Fitting a minibinder to a bacterial acetyltransferase

An aspartate stood out at this site, a negative charge on a strand with a tyrosine, a histidine and a methionine nearby. It belonged to the target, an acetyltransferase (GNAT) domain-containing protein from Pseudomonadota. All the structures and binding effects here are model predictions, and experiments might show something different.

Target sequence: MIRRATADDLARVDLLIKAHPSALMDKGIDQLHEMLEAEDCEILIREDQGFAGFATLHMLYDQVWYLDNFAVDGPGQGQKLIRDMLAVVFDELGAHRLMCDVVFDNAAGMTAMRRAGFTFEGNMRQCWKRGGIWVDCHAFSMLAPEWQKIRG

Starting minibinder, 71 residues: MVEYTTAEIEFDPDENAWIITLLFRDADGNVLERAKVIADPDLTEEELERTARLDAFLYYKHQGLPRKIKI

Modelled complex:
């Protein structure tokens, strides 16, 4: 299921981030430790007979959150993680709006956001200097009323 | 090293736009880097602050600047 991370989870989260350098920016394990202590961040762990994935979330301002990174370990875990994370964000944390972005060549990530019910909001031109090259990201969002329709 | 971000907001009448200057500061408050964001002239003070916070977060997310935002 889904739970808050502890310090013991961060090595696995760090390894999974490092496994996806073209899609996820690696800010290092020290940043993950700082996030555990911050009141404006959440690190969520999905368990399915062991570690199955993570999501990092940041509150921008009241009721508006940003999905920083997420990744899964194993087939079939992506939509389950996203749905579990959406329930935390909207039903537990009381968000009105959840934002994210997906780098332009991460087709799997963009498909995952659309399948989960996120709405495309536009192209973020040259927002990430990835490996010395400026690349675009696609912006997505979900609103609380949209989540209410999805969850039934 | 950059430790936190602040913002200065100023209206430019020649461009008919708000100029948001993000200031990336070290632990002593010295400005090490800057970034400018141009914003709609019709935005309220609250909307400008929210814009500044979002853009500062995007610098954290995409360029590895610090997550700590004091706006």
């Amino acid at each position: 299921m889904i739970r808050r991370a502890t310090a013991d989870d961060l090595a696995r989260v760090d390894l999974l981030i490092k496994a996806h350098p073209s899609a996820l920016m690696d800010k290092g394990i020290d940043q993950l430790h700082e996030m555990l202590e911050a009141e404006d961040c959440e690190i969520l762990i999905r368990e399915d007979q062991g570690f199955a994935g993570f999501a990092t979330l940041h509150m921008l301002y009241d009721q508006v959150w940003y999905l920083d990174n997420f990744a899964v370990d194993g087939p079939g875990q992506g939509q389950k993680l996203i749905r579990d994370m959406l329930a935390v964000v909207f039903d537990e944390l009381g968000a009105h709006r959840l934002m994210c972005d997906v780098v332009f060549d991460n087709a799997a990530g963009m498909t995952a956001m659309r399948r989960a019910g996120f709405t495309f909001e536009g192209n973020m031109r040259q927002c990430w200097k990835r490996g010395g090259i400026w690349v675009d990201c696609h912006a997505f969002s979900m609103l609380a009323p949209e989540w209410q329709k999805i969850r039934g | 090293m950059v430790e936190y971000t602040t913002a200065e907001i100023e209206f430019d009448p020649d461009e008919n736009a708000w100029i948001i200057t993000l200031l990336f500061r070290d632990a002593d408050g010295n400005v090490l880097e800057r970034a400018k964001v141009i914003a709609d002239p019709d935005l309220t003070e609250e909307e400008l602050e929210r814009t500044a916070r979002l853009d500062a977060f995007l610098y954290y997310k995409h360029q590895g600047l610090p997550r700590k935002i004091k706006i």

The binder met the target mainly through one helix, running its Leu54, Phe57 and Leu58 past the target's Tyr66 and bringing its Lys61 up to that aspartate, Asp68. In each trial, a script made one or more swaps in the current lead, the best design up to that point.

Trial 1. V2K, R50Q and Y60W came together. The binder's loop residue Val2 had no lasting target contact. On the helix, Arg50 rested against the target's Tyr61, while Tyr60 touched Lys27 and Gln31 and hydrogen-bonded to Asp68. The combination appeared to improve predicted binding and became the current lead. Lys2 stayed free, Gln50 still met Tyr61, and Trp60 lay against Lys27, His58 and Asp68 while hydrogen-bonding to Gln31. The binder's Lys61 and His62 also reached the target's Met25, though Arg53 lost a hydrogen bond to the backbone of Leu60. The broader tryptophan ring may have helped, but no swap could be credited alone.

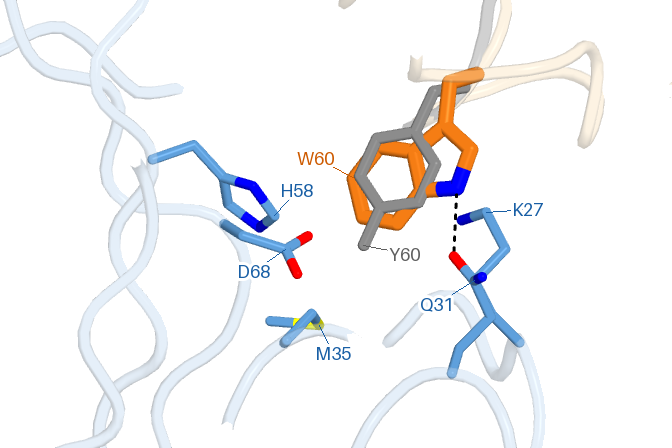
Y60W beside the target's Lys27, Gln31, His58 and Asp68, with the old side chain gray, the new one orange and target residues blue. Here and below, any dashes link polar atoms that lie close in one sampled model; a bond that most other predictions lack is treated as absent in the text.

Trial 2. K61Q replaced the helix lysine that formed a salt bridge with the target's Asp68, hydrogen-bonded to that residue's backbone and to Lys27, and touched Met25 and Tyr66. Our calculations indicated that the swap strongly disfavored complex formation, and it was dropped. No reliable binding arrangement emerged. Glutamine can form hydrogen bonds, but it is shorter and neutral, which suggested that lysine's charge and reach mattered here.

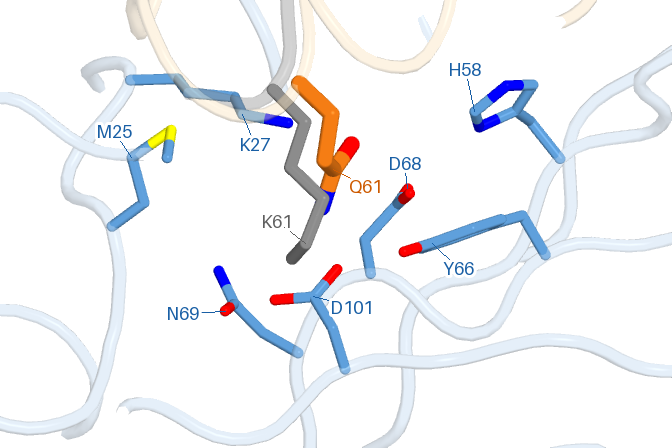
K61Q among the target's Met25, Lys27, Tyr66 and Asp68.

Trial 3. Q50Y put an aromatic ring on the binder's helix where glutamine had leaned on the target's Tyr61. The mutation compromised predicted affinity, so Gln50 stayed. Tyr50 touched both Tyr61 and Val64, the binder's Arg53 regained its hydrogen bond to the target's Leu60 backbone, and His62 traded Met124 for Trp128. Added contact did not make a better design, for reasons the contacts left unclear.

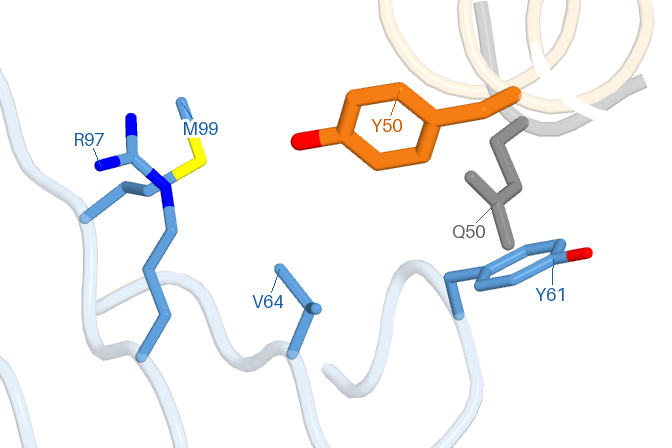
Q50Y near the target's Tyr61, Val64, Arg97 and Met99.

Trial 4. K61D reversed the charge of the binder lysine paired with the target's Asp68. After the swap, predicted affinity was far lower, and Lys61 was retained. As with glutamine, the binder could not be placed with confidence. A short, negative side chain could not replace the salt bridge and would probably repel Asp68. Both results pointed to a need for a long, positive side chain.

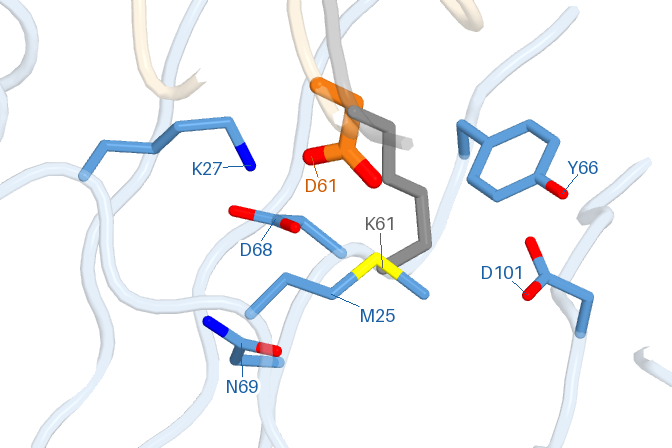
K61D, laid onto the earlier design's pose, with the target's Met25, Lys27, Tyr66 and Asp68.

Trial 5. M1G removed the side chain of the binder's first residue, a loop methionine with no persistent hold on the target. The swap appeared to improve binding in the model and joined the current lead. Gly1 made no lasting contact either, so the interface offered no explanation for the gain.

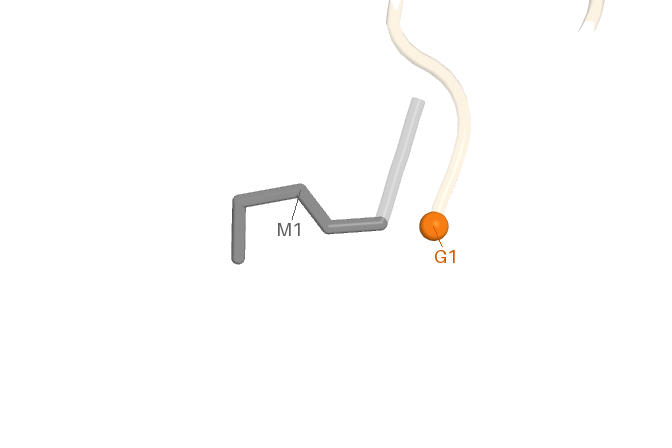
M1G, with no target residue close enough to be drawn.

Trial 6. H62Y changed a histidine on the binder's helix that hydrogen-bonded to the target's Asp101 and nestled against Met25, Met124 and Cys127. Our calculations indicated that it disfavored complex formation, and it was set aside. Tyr62 kept the hydrogen bond and reached Trp128 and Cys137, but let go of Met124. Elsewhere, the binder's Leu54 parted from Leu60, and its Arg67 no longer lay against His58. The longer side chain may have fitted this spot less comfortably.

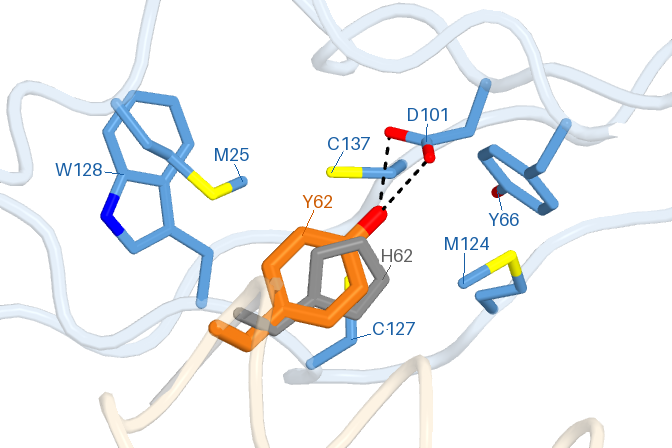
H62Y among the target's Met25, Asp101, Met124, Cys127, Trp128 and Cys137.

Trial 7. H62V put a small, branched hydrocarbon in place of the same histidine, the partner of the target's Asp101. The mutation severely compromised predicted affinity and was discarded. The model found no dependable complex. Valine's side chain cannot hydrogen-bond and is less suited to a helix. Since tyrosine had kept the bond to Asp101 and cost less, a ring with a hydrogen-bond donor seemed important.

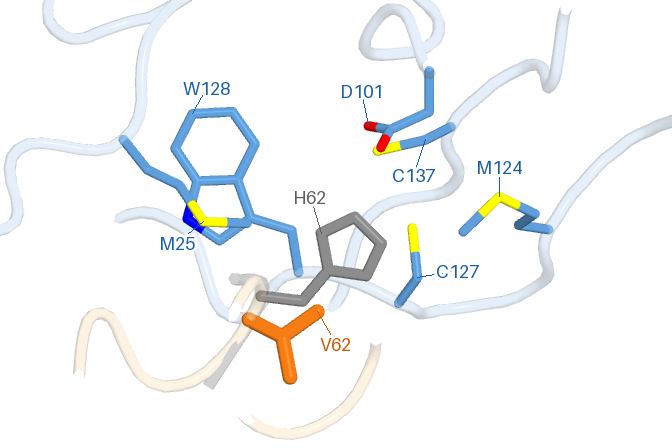
H62V near the target's Met25, Asp101, Met124 and Cys127.

Trial 8. Q50K introduced a positive charge where the binder's glutamine touched the target's Tyr61. After the swap, computed affinity was much lower, and the current lead stood. Lys50 still met Tyr61, while the binder's Leu54 lost touch with the target's Leu60. That small change hardly explained so large a drop, but neither a charged chain nor an aromatic ring had matched glutamine.

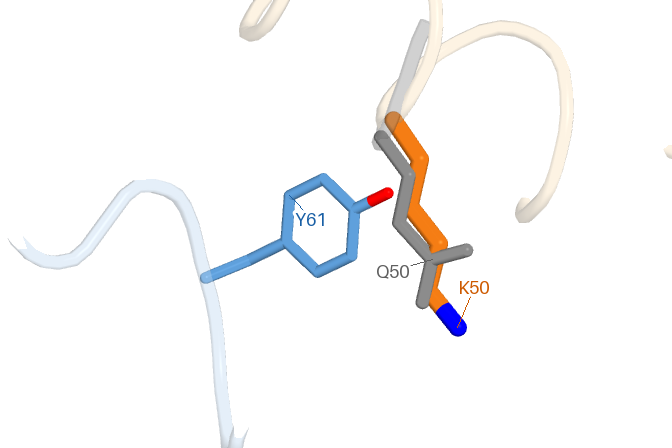
Q50K beside the target's Tyr61.

Trial 9. L54K replaced a leucine on the binder's helix that sat against the target's Leu60, Tyr66 and Met99. The swap appeared to impair predicted binding and was not kept. Lys54 held on to Leu60 and Met99 but lost Tyr66. Its hydrocarbon stem could probably stand in for part of leucine, while its charged tip was ill suited to such greasy neighbors.

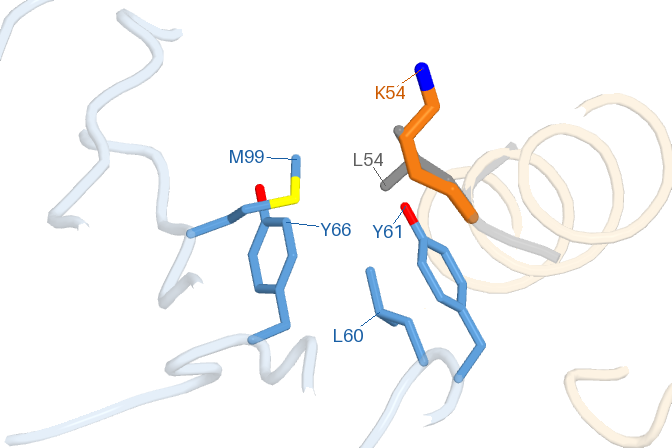
L54K among the target's Leu60, Tyr61, Tyr66 and Met99.

Trial 10. L54Q placed a neutral, polar side chain on that same Leu60, Tyr66 and Met99 patch of the target. Our calculations indicated that it heavily disfavored complex formation, so Leu54 remained. Gln54 also kept Leu60 and Met99 and lost Tyr66. The binder's His62 picked up Trp128, and its Arg53 slipped off Tyr61. Charge alone was evidently not the trouble at this position, and glutamine may have fared worse than lysine because it offers less hydrocarbon.

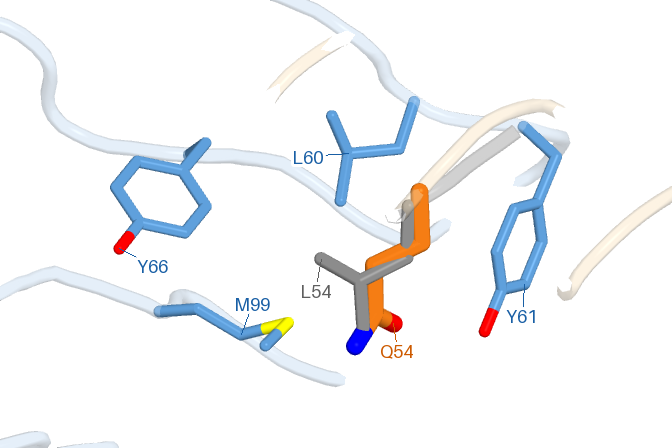
L54Q with the target's Leu60, Tyr61, Tyr66 and Met99.

Trial 11. L32R changed a leucine on the binder's third strand that had no regular contact with the target. The mutation boosted predicted affinity and was carried into the current lead. Arg32 did not engage the target either, but the binder's Lys2 now formed a salt bridge with the target's Glu34. The benefit may have been indirect, though how the swap encouraged that pairing was unclear.

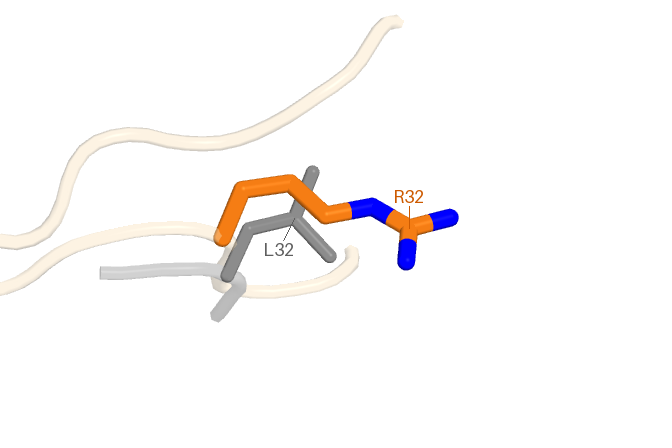
L32R, with no target residue near enough to appear.

Trial 12. K2I replaced the binder's loop lysine, now paired with the target's Glu34. After the swap, modelled affinity was far lower, and Lys2 stayed. Ile2 found no stable partner, and the binder's Arg53 lost contact with the target's Tyr61. Isoleucine cannot form a salt bridge, so this link outside the main helix probably contributed to the interface.

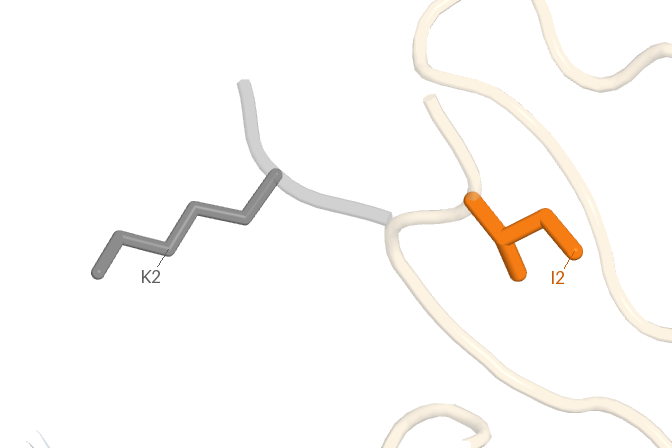
K2I, with the old binder laid onto the new pose and no target residue close enough to be drawn.

Trial 13. K2I, A27K and Q50K were made together. The binder's Lys2 had paired with the target's Glu34, its loop residue Ala27 had no sustained contact, and its Gln50 touched Tyr61. The set appeared to impair predicted binding severely, and none of it was kept. Neither Ile2 nor the binder's new Lys27 held the target, while Lys50 remained against Tyr61. K2I and Q50K had each been costly alone, so the result said little about A27K.

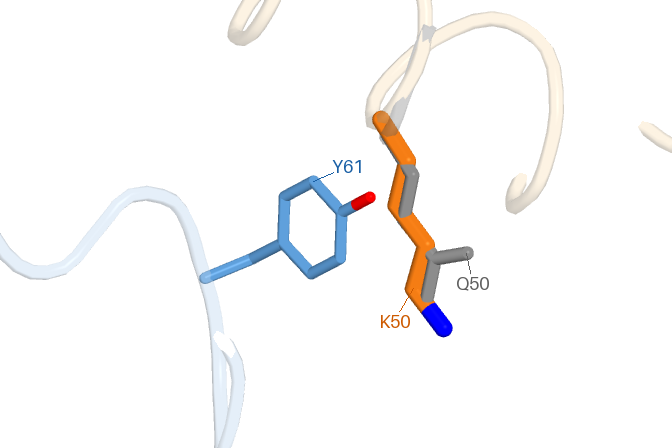
Q50K, one of the swaps in this trial, next to the target's Tyr61.

Trial 14. H62Y returned, this time in the lead carrying Arg32, where the binder's His62 still bonded to the target's Asp101 and touched Met25, Met124 and Cys127. Our calculations again indicated that it disfavored complex formation, and histidine stayed. Tyr62 preserved all those contacts and added Trp128 and Cys137. Losing Met124 therefore could not explain both tyrosine results. Histidine's compact ring may simply have fitted better, although the contacts did not show why.

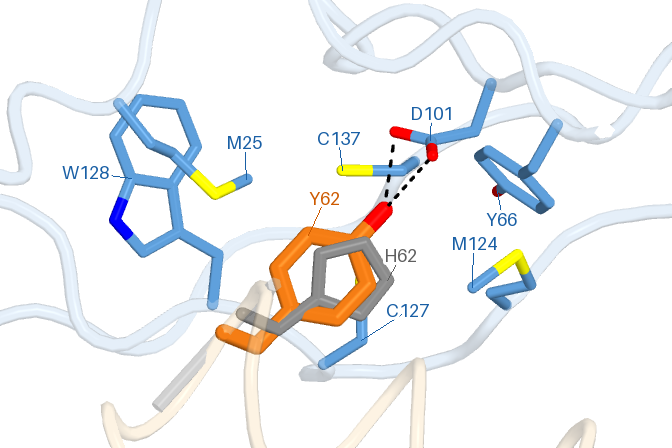
H62Y surrounded by the target's Met25, Asp101, Met124, Cys127, Trp128 and Cys137.

Trial 15. L58W enlarged a leucine on the binder's helix that lay against the target's Tyr66 and Met124. The mutation compromised computed affinity and was left out. Trp58 kept both neighbors and added a hydrogen bond to Tyr66. The contacts alone did not account for the decline, but the rigid double ring may have been too bulky for a space that leucine filled well.

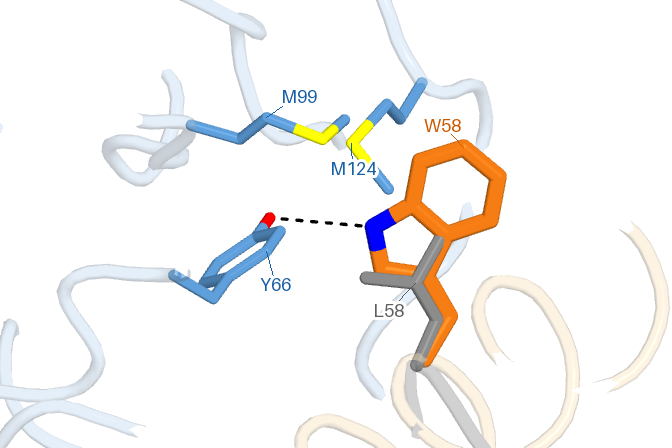
L58W beside the target's Tyr66, Met99 and Met124.

Trial 16. L54A trimmed the binder leucine resting on the target's Leu60, Tyr66 and Met99 to a methyl group. After the swap, predicted affinity was much lower, and the current lead was unchanged. Ala54 touched Leu60 and Tyr61 but reached neither Tyr66 nor Met99. Contacts shifted along the helix: the binder's Gln50 gained a hydrogen bond to the Leu60 backbone and Trp60 exchanged one with Lys27 for one with Gln31, while Arg53 lost Tyr61 and Leu58 lost Met124. Every replacement at position 54 had given up Tyr66, suggesting that leucine's size mattered along with its hydrophobicity.

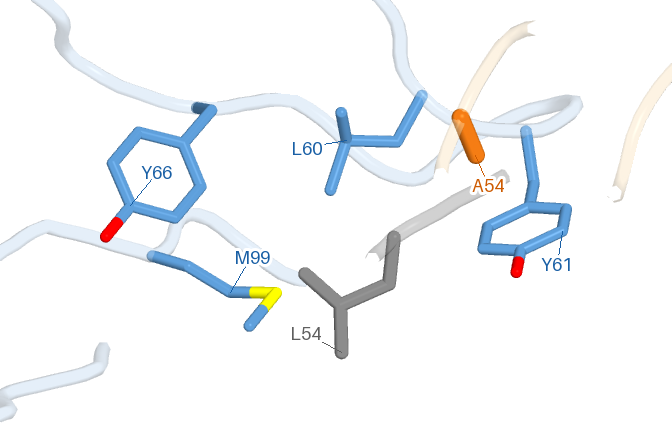
L54A near the target's Leu60, Tyr61, Tyr66 and Met99.

The best design overall came from trial 11 and carried M1G, V2K, L32R, R50Q and Y60W. Its interface was modelled with confidence, and its predicted binding was far better than that of the starting design.

Final sequence: GKEYTTAEIEFDPDENAWIITLLFRDADGNVRERAKVIADPDLTEEELEQTARLDAFLYWKHQGLPRKIKI

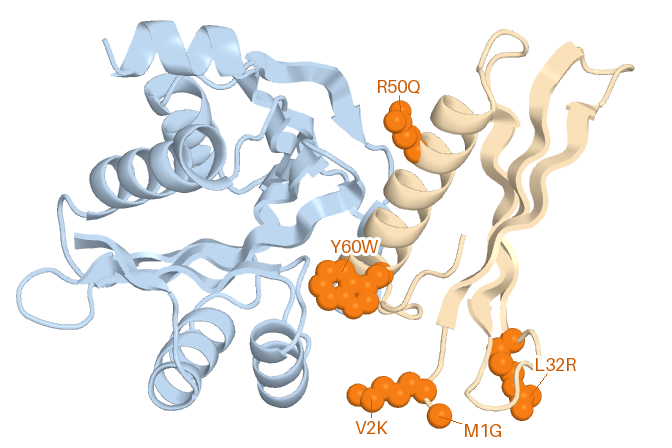
The whole final complex, with the target pale blue, the binder pale orange and the side chains that differ from the start as orange spheres.

For this target, the predictions favored a helix with a hydrophobic middle and well-placed polar partners. Leucines at binder positions 54 and 58 covered the target's Tyr66 and its neighbors Leu60, Met99 and Met124. Position 61 called for a long, positive lysine facing Asp68, and position 62 for a compact, hydrogen-bonding histidine facing Asp101. Neutral glutamine was preferred at 50, beside Tyr61, and lysine at 2, within reach of Glu34. Trp60 spanned the target's Lys27, Gln31, His58 and Asp68, though its effect was never isolated. The binder's Arg53, Phe57 and Arg67, the last paired with Asp40, also served the interface but went untested. Gly1 and Arg32 were favored without any steady contact of their own.

The predictions argued against removing the positive charge at 2 or 61, putting polar or tiny side chains at 54, and using lysine at 50 or valine at 62. They also disfavored larger aromatic residues at 50, 58 and 62, even when these added contacts with the target.